The starting design is a nanobody modelled against a bacterial DUF302 domain-containing protein, with its binding loops lying across a helix and a neighbouring strand.

Target sequence: MNSALKTWLIPLALLTPALALTPQSPRPPLEFQVESRYDFDSTVAAIIAEAPAHKFTVLKVHEMSKTLAERGFPRKEPATIIEVCNAKAASTALNLDIRSGLMMPCPVMVYQKEGRTYVMTNDTRILSDFYTGGAPMKLTGQDVYLALTKILNAVKK

Starting nanobody: QVQLQESGGGLVQAGGSLRLSCAASGRTYGVLTMGWFRKAPGKEREFVAAINLQDGTTYYADSVKGRFAFSRDNAKNTVYLQMNSLKPEDTAVYYCVAGLSVDGPTSSRELYDYWGQGTQVTVSS

Here is the predicted structure of the unmutated complex.
Amino acid sequence: MNSALKTWLIPLALLTPALALTPQSPRPPLEFQVESRYDFDSTVAAIIAEAPAHKFTVLKVHEMSKTLAERGFPRKEPATIIEVCNAKAASTALNLDIRSGLMMPCPVMVYQKEGRTYVMTNDTRILSDFYTGGAPMKLTGQDVYLALTKILNAVKK
Amino acid sequence: QVQLQESGGGLVQAGGSLRLSCAASGRTYGVLTMGWFRKAPGKEREFVAAINLQDGTTYYADSVKGRFAFSRDNAKNTVYLQMNSLKPEDTAVYYCVAGLSVDGPTSSRELYDYWGQGTQVTVSS
């Protein structure tokens, strides 16, 4: 009883490709948010009031929960989207890569969850990850990110 | 969920003046524009005046420029329309309007999400 000569271990290397196909590490979030120290209505009001101080025009306020309820899809917790625009930054980004318009105008979302109020928006630093325009696009994305951060920090707990 | 209440309408002789008021109540923080439309007998609703509440820019229909003036109470959600040198052609129901958008022409009815009940202005000859 010695068939040690048939120890052709089929290498488990054929199984390692299946393990190498495990999901990649999660990507960074495409958004950032803060918890507000105010209630929902006061948070919306404060964001609208703060935006002009950072060179953003408020273009539109979407009373999302009201709109959805009117169409037969009521929400228990409110949500509002505030569209803000920095025209200079928008012009620069569009001239560099017109596809950047899909990220415009910048939405600032105010929502309530379990009695707590949050404000979130897109991380505009991603513009140079998805679009062309090199360093000018990266700088534009960073400048807008900084300004949006200041707006959100005005209500942050 | 904005309510608009007009006041200050009435009967006035040609050449006279009236001041219309519009008080906004409710969730007014989203109101970006306020304005006035009017409906005269036999005519469509027409734009009269508007204000961008973010920068104070005012807009007037050509028919009222130089005669009508917009103002607001900075401490209140109230706008005023001073109507001077009134003409019989100014006879109409005047509607206060409020919009949640500045993305569009101020003379377009579709810019305005909220409408008051209207106040009658009658200018006799």
């Amino acid at each position: 009883m010695n068939s040690a000569l048939k120890t052709w271990l089929i290498p488990l290397a054929l199984l390692t490709p299946a393990l190498a196909l495990t999901p990649q590490s999660p990507r960074p979030p495409l958004e950032f948010q803060v918890e507000s120290r105010y209630d929902f209505d006061s948070t919306v009001a404060a964001i609208i009031a703060e935006a002009p101080a950072h060179k953003f025009t408020v273009l539109k306020v979407h009373e999302m929960s009201k709109t959805l309820a009117e169409r037969g899809f009521p929400r228990k917790e409110p949500a509002t989207i505030i569209e803000v625009c920095n025209a200079k930054a928008a012009s620069t980004a569009l001239n560099l890569d017109i596809r950047s318009g899909l990220m415009m105008p910048c939405p600032v979302m105010v929502y309530q969850k379990e009695g707590r109020t949050y404000v979130m928006t897109n991380d505009t630093r991603i513009l140079s990850d998805f679009y062309t325009g090199g360093a000018p696009m990266k700088l534009t994305g960073q400048d807008v990110y900084l300004a949006l951060t200041k707006i959100l920090n005005a209500v942050k707990k | 969920q904005v309510q608009l209440q007009e006041s200050g309408g009435g009967l006035v002789q040609a050449g006279g003046s009236l001041r219309l008021s519009c008080a906004a109540s409710g969730r007014t923080y989203g109101v970006l524009t306020m304005g006035w439309f009017r409906k005269a007998p036999g005519k469509e609703r027409e734009f009269v005046a508007a204000i961008n509440l973010q920068d104070g820019t005012t807009y007037y229909a050509d028919s009222v420029k130089g005669r009508f003036a917009f103002s607001r109470d900075n401490a209140k959600n109230t706008v005023y329309l001073q109507m001077n040198s009134l003409k019989p052609e100014d006879t109409a129901v005047y509607y206060c309007v409020a919009g949640l958008s500045v993305d569009g022409p101020t003379s377009s009815r579709e810019l305005y999400d909220y409408w008051g009940q209207g106040t009658q202005v009658t200018v006799s000859s």

Residues are numbered sequentially along each chain, not by an antibody scheme. All structures and binding outcomes here are computed predictions, not measurements.

The nanobody's CDR1 covers the target helix, where R27 forms a salt bridge with D41, and Y29 hydrogen-bonds to D41 while resting against V44 and A45. Along the strand, the nanobody's L32 lies over target V58, L59 and K60, and Q54 of CDR2 hydrogen-bonds to the V58 backbone. In CDR3, L100 and V102 pair backbone to backbone with target V61 and L59, S101 bonds to the L59 backbone, and Y114 bonds to E63. Framework residue Q1 touches target K66.

## Variant 1: position 29

Changing Y to N at position 29, in CDR1, makes the nanobody much less likely to bind, by the model. No reliable pose emerges. Asparagine can form hydrogen bonds, but it is probably too short and polar to replace the ring's coverage of target D41, V44 and A45.

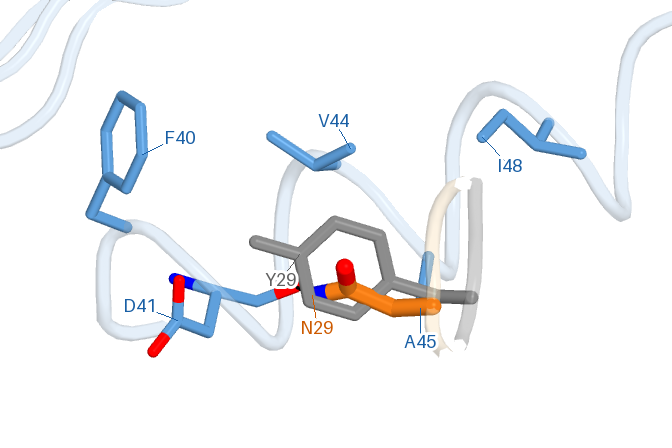
Y to N at position 29 near target D41, V44 and A45, with the old side chain gray, the new one orange and target residues blue. Each close-up shows one of several predicted models, with close polar atoms joined by dashes; only those that persist from model to model count as bonds in the text.

## Variant 2: positions 30 and 103

G to E at position 30 in CDR1, with D to E at position 103 in CDR3, is predicted to be advantageous. G30 only grazed target I48 and V61, whereas E30 lies against V61 and E63. E103 likewise firms up a faint contact with target L59, and the nanobody's Y114 gains a hydrogen bond to K66.

Both glutamates sit near like charges, target E63 and E83 respectively, so the added contact may outweigh some repulsion. This becomes the working design.

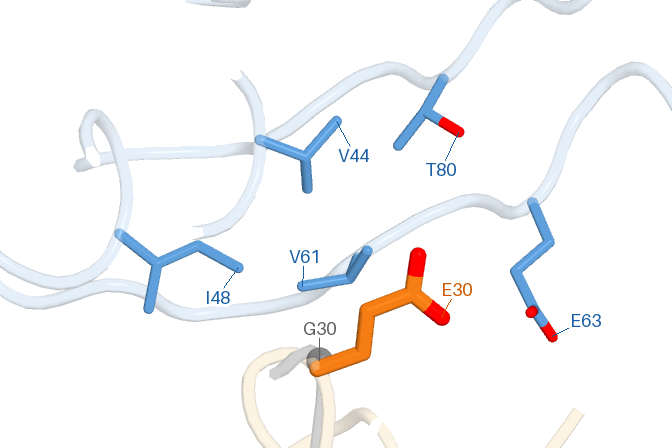
G to E at position 30, beside target I48, V61 and E63.

## Variant 3: positions 29 and 100

Predicted binding is far weaker with Y to L at position 29 and L to M at position 100, in CDR3. The model cannot settle on a pose. Leucine lacks the hydroxyl that could bond to target D41, while methionine alters a residue paired with the target strand at V61. Their effects cannot be separated here.

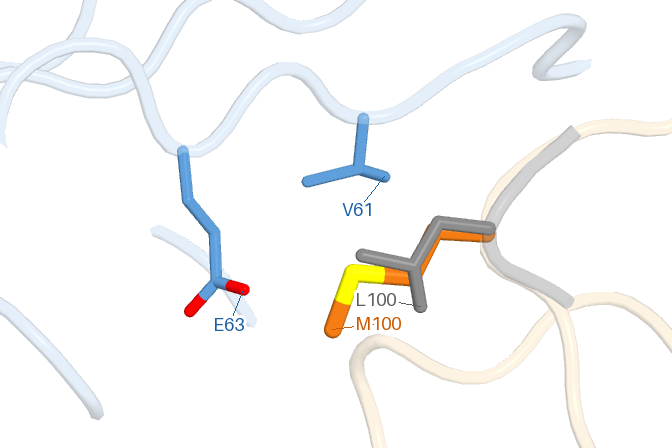
L to M at position 100, beside target V61 and E63.

## Variant 4: positions 29 and 100

Pairing Y to L at position 29 with L to F at position 100 is predicted to be severely damaging. Again there is no dependable pose. A rigid ring may fit poorly where L100 meets target E63, but the loss of the tyrosine could also be responsible.

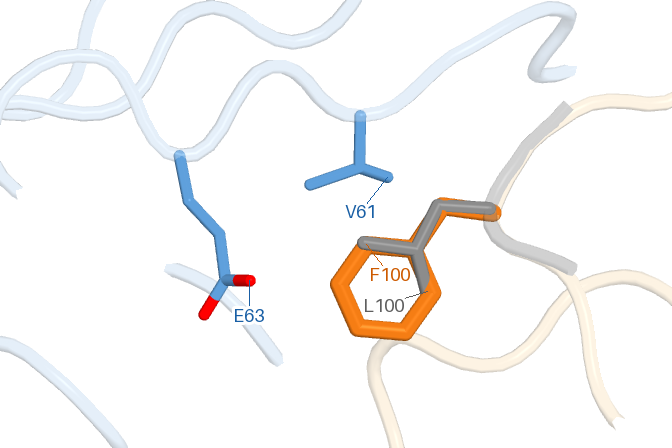
L to F at position 100, beside target V61 and E63.

## Variant 5: positions 29 and 32

With Y to F at position 29 and L to R at position 32, both in CDR1, the model finds binding much less likely. It gives no trustworthy placement. Phenylalanine keeps the ring but drops the hydroxyl, and arginine brings a positive charge to a site beside target V58 and K60. Either could be costly.

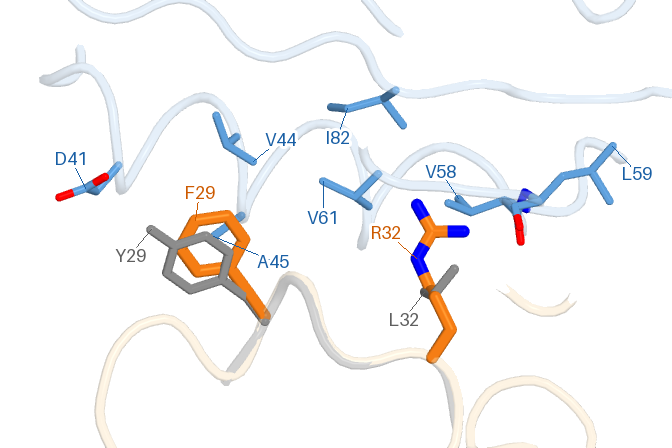
L to R at position 32 and Y to F at position 29, laid onto the earlier pose near target D41, V44, V58 and L59.

## Variant 6: position 29

On its own, Y to L at position 29 weakens predicted binding. L29 still touches target A45 but gives up V44 and the hydrogen bond to D41, although the nanobody's E30 now reaches V44. The tyrosine seems to supply helix contact that this design needs. Since a pose survives, the position 100 substitutions probably added to the damage in variants 3 and 4.

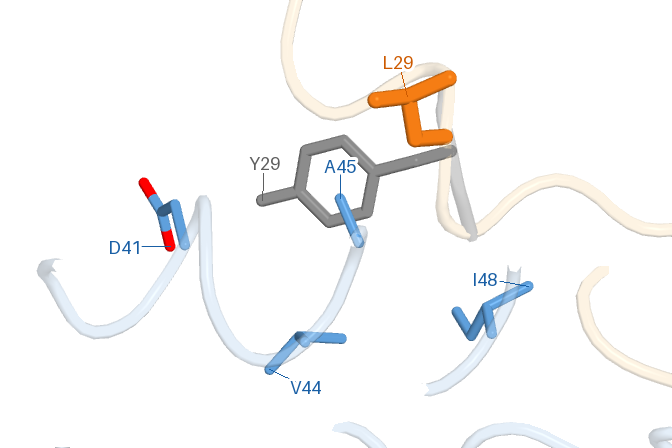
Y to L at position 29, facing target D41, V44 and A45.

## Variant 7: position 32

The model predicts that L to F at position 32 is highly damaging. Leucine rested against target V58 and K60, and with phenylalanine no convincing pose is found. Both are hydrophobic, so shape is the likelier problem: a broad, flat ring may not fit against the strand.

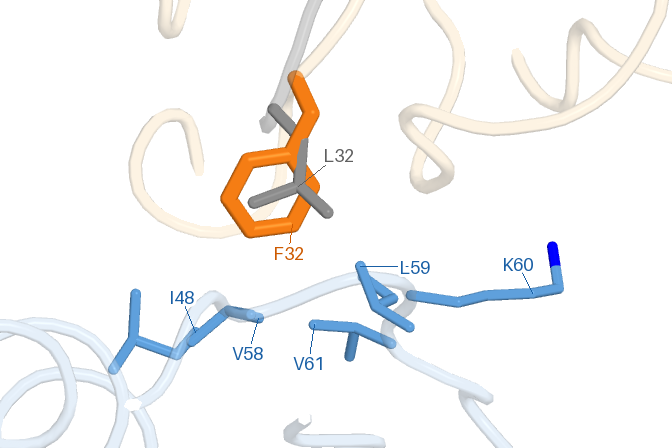
L to F at position 32, near target V58, L59 and K60.

## Variant 8: positions 27 and 54

R to H at position 27 in CDR1 and Q to Y at position 54 in CDR2 together leave predicted binding much weaker. The nanobody has no well-defined placement. In the working design, R27 forms salt bridges with target D41 and E63, which a shorter, mostly neutral histidine would struggle to keep. Tyrosine may also disrupt Q54's bond to the V58 backbone.

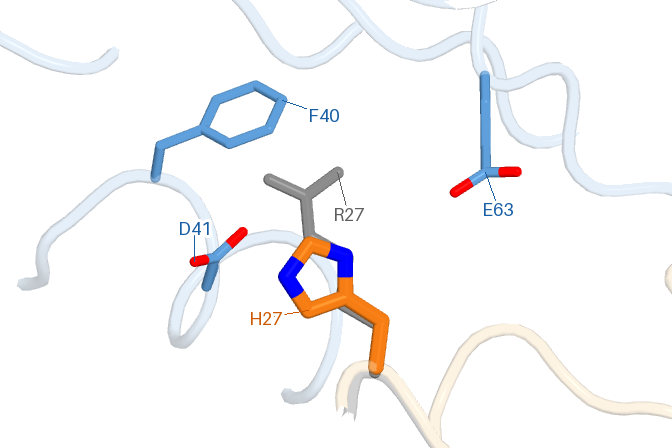
R to H at position 27, laid onto the earlier pose near target F40, D41 and E63.

## Variant 9: positions 101 and 103

A variant carrying S to D at position 101 and E to H at position 103, both in CDR3, is less likely to bind, by the model. D101 adds a salt bridge with target K60. H103 keeps the L59 contact, reaches K60 and removes the like charge near E83. These changes look favorable, so the contacts do not explain the result.

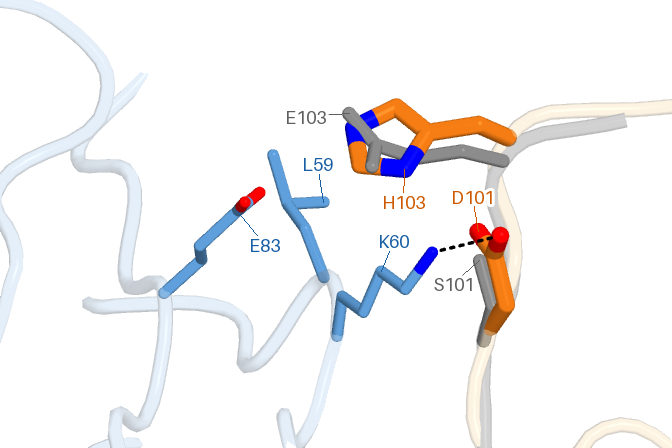
S to D at position 101 and E to H at position 103, with target L59, K60 and E83.

## Variant 10: positions 32 and 101

Substituting L to A at position 32 and S to Y at position 101 is predicted to do great damage. The model loses its hold on the pose. Both nanobody residues lay against target K60, and alanine may leave a gap there while tyrosine may crowd the strand.

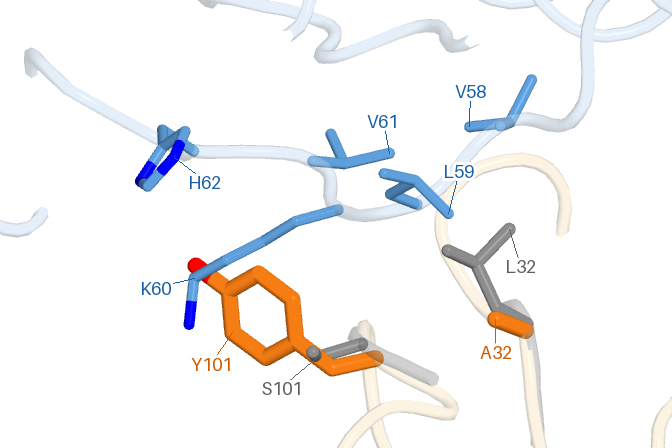
L to A at position 32 and S to Y at position 101, laid onto the earlier pose along target V58, L59 and K60.

## Variant 11: positions 30 and 100

Predicted binding is stronger with E to W at position 30 and L to M at position 100. W30 spreads across target F40, D41, V44, A45 and I48 on the helix, reaches E63 and T80 on the strands, and hydrogen-bonds to the D41 backbone. A large ring suits this mostly nonpolar surface, and the like charge beside E63 is gone. M100 keeps its backbone bond to target V61 and adds close contact with it.

Meanwhile, the nanobody's Y29 loses D41 and V44, apparently ceding them to W30. The tryptophan looks like the main contributor, though it is not tested alone. Both substitutions enter the working design.

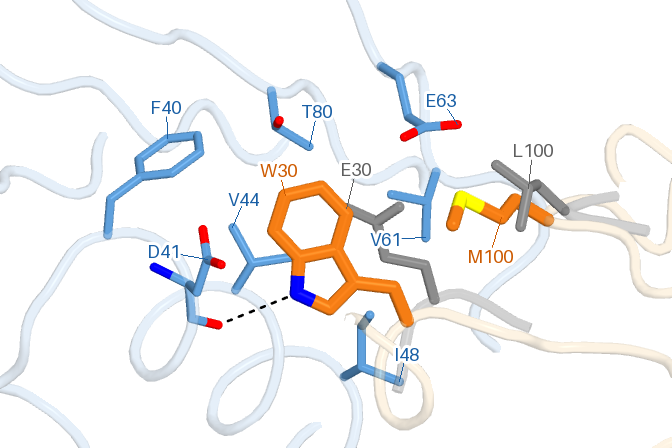
E to W at position 30 and L to M at position 100, among target F40, D41, V44, I48, V61 and E63.

## Variant 12: positions 101 and 103

S to W at position 101, combined with E to L at position 103, makes binding far less likely in the model. Despite its size, W101 only brushes target L59 and K60, whereas serine sat snugly against K60. L103 keeps the L59 contact. The ring may find no room, or the loop may prefer a polar residue at 103.

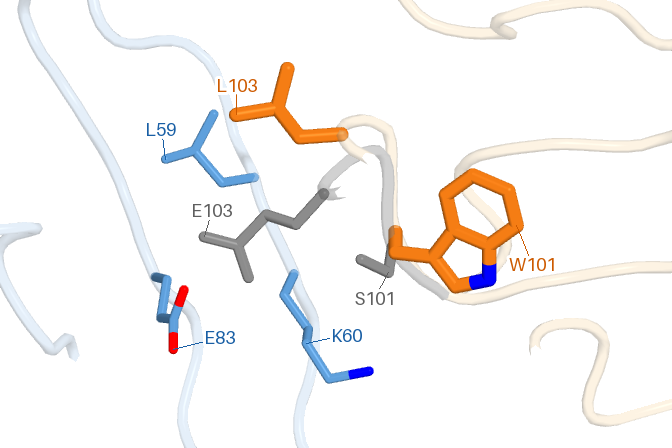
S to W at position 101 and E to L at position 103, near target L59, K60 and E83.

## Variant 13: position 29

Tried in the current working design, Y to L at position 29 is predicted to be advantageous. Y29 was only skimming target A45 and I48, while L29 settles against A45. Elsewhere, the nanobody's Y114 gains contact with K66 and L32 loses V61.

The same substitution weakened predicted binding in variant 6. With W30 covering the helix, the tyrosine probably has little left to contribute, so the value of a residue depends on its neighbours. L29 is carried forward.

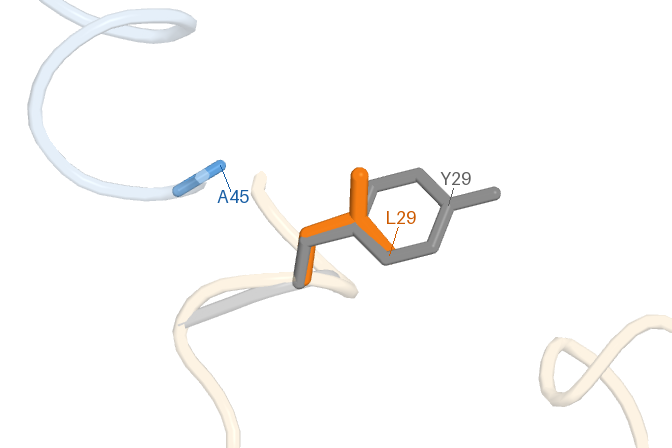
Y to L at position 29, beside target A45.

## Variant 14: positions 27 and 29

R to Q at position 27 and L to G at position 29 are predicted to be tolerated, with essentially no change. Q27 trades the salt bridges with target D41 and E63 for a hydrogen bond to D41, and G29 hardly reaches the helix. Neither old side chain appears essential with W30 present. The working design keeps R27 and L29.

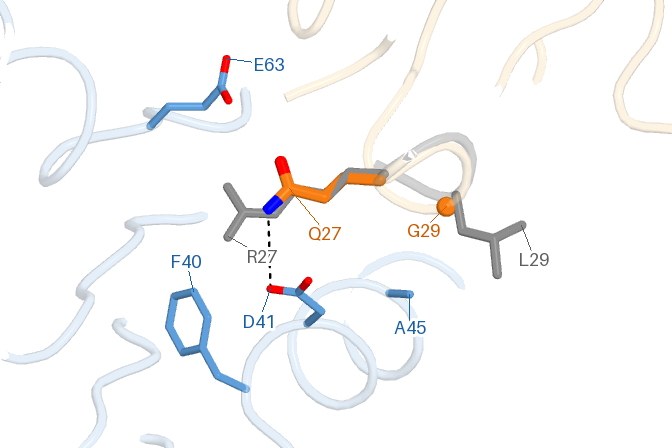
R to Q at position 27 and L to G at position 29, near target D41, A45 and E63.

## Variant 15: positions 102 and 114

Predicted binding falls sharply with V to Y at position 102 and Y to L at position 114, both in CDR3. Y102 retains the backbone bond to target L59 and also touches T57. L114, however, makes no lasting contact, losing the hydrogen bond to E63 and the contact with K66. That is the more visible cost, though the bulk at 102 may matter too.

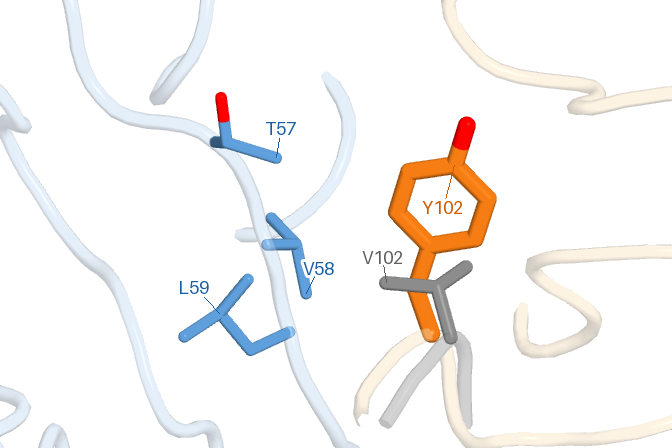
V to Y at position 102, along target T57, V58 and L59.

## Variant 16: positions 32 and 103

The model rates L to M at position 32 with E to L at position 103 as much less likely to bind. M32 keeps target V58 but exchanges K60 for I48, while L103 touches L59 and K60. These modest shifts do not account for so large a drop. L103 also appears in variant 12, which casts suspicion on it without isolating it.

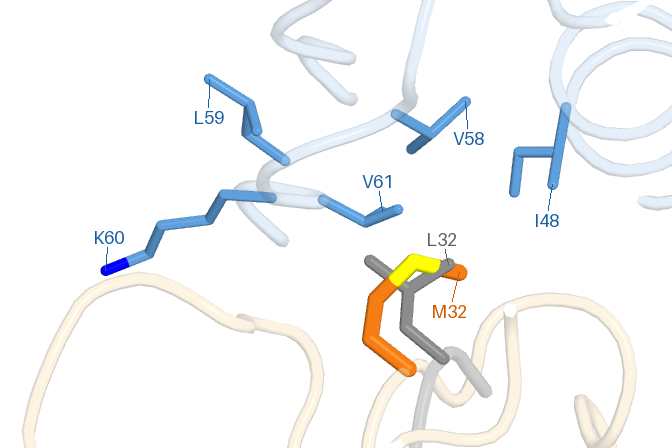
L to M at position 32, among target I48, V58 and K60.

## Variant 17: positions 29 and 102

L to V at position 29 and V to M at position 102 give far weaker predicted binding. V29 still meets target A45, and M102 keeps both its contact and its backbone bond with L59, so the contacts offer no explanation. One possibility is that the β-branched valine at 102 helps hold CDR3 in a strand-like shape.

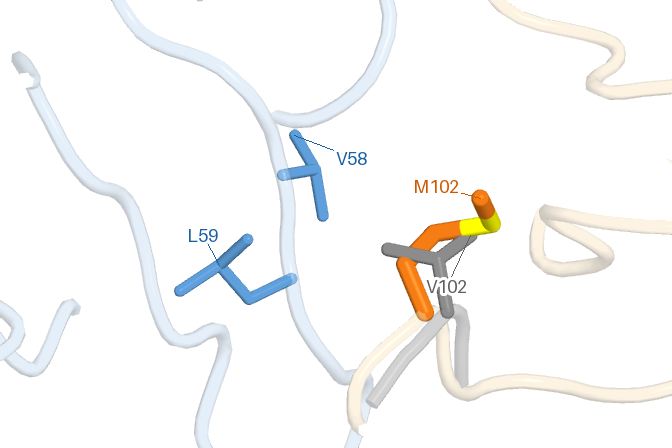
V to M at position 102, beside target V58 and L59.

## The resulting design

The best design overall is variant 13, which is much more likely to bind than the start, by the model, and has a confidently predicted interface. It carries Y to L at position 29, G to W at position 30, L to M at position 100 and D to E at position 103.

Final nanobody: QVQLQESGGGLVQAGGSLRLSCAASGRTLWVLTMGWFRKAPGKEREFVAAINLQDGTTYYADSVKGRFAFSRDNAKNTVYLQMNSLKPEDTAVYYCVAGMSVEGPTSSRELYDYWGQGTQVTVSS

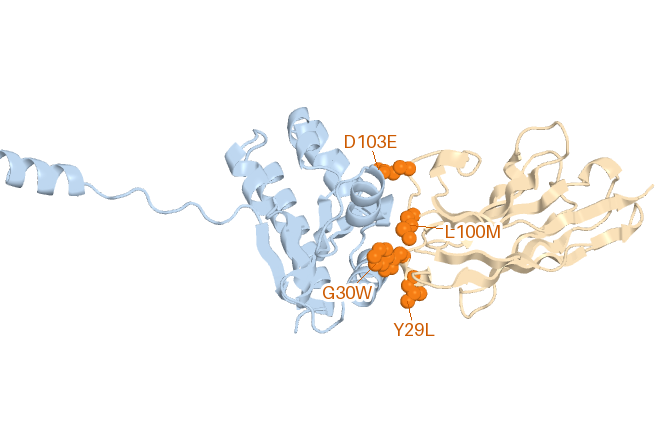
The final complex, with the target pale blue, the nanobody pale orange and side chains that differ from the start as orange spheres.

## What the target wants

The predictions favor a large aromatic side chain on the target helix around D41, V44 and A45, best supplied by the nanobody's W30. With it in place, leucine suits position 29, and position 27 can offer D41 either arginine or, as tested alongside G29, glutamine. Without it, Y29 is best kept.

Along the target strand, the predictions favor backbone pairing from M100 and V102 to V61 and L59, flanked by leucine at 32, a small serine at 101 and glutamate at 103. They also support keeping Q54 for the V58 backbone and Y114 for E63 and K66, though most of these preferences rest on paired substitutions.

The clearest thing to avoid is phenylalanine at 32. Variants with bulkier residues at 101 or 102, or leucine at 103, also have much weaker predicted binding, even when they add contacts.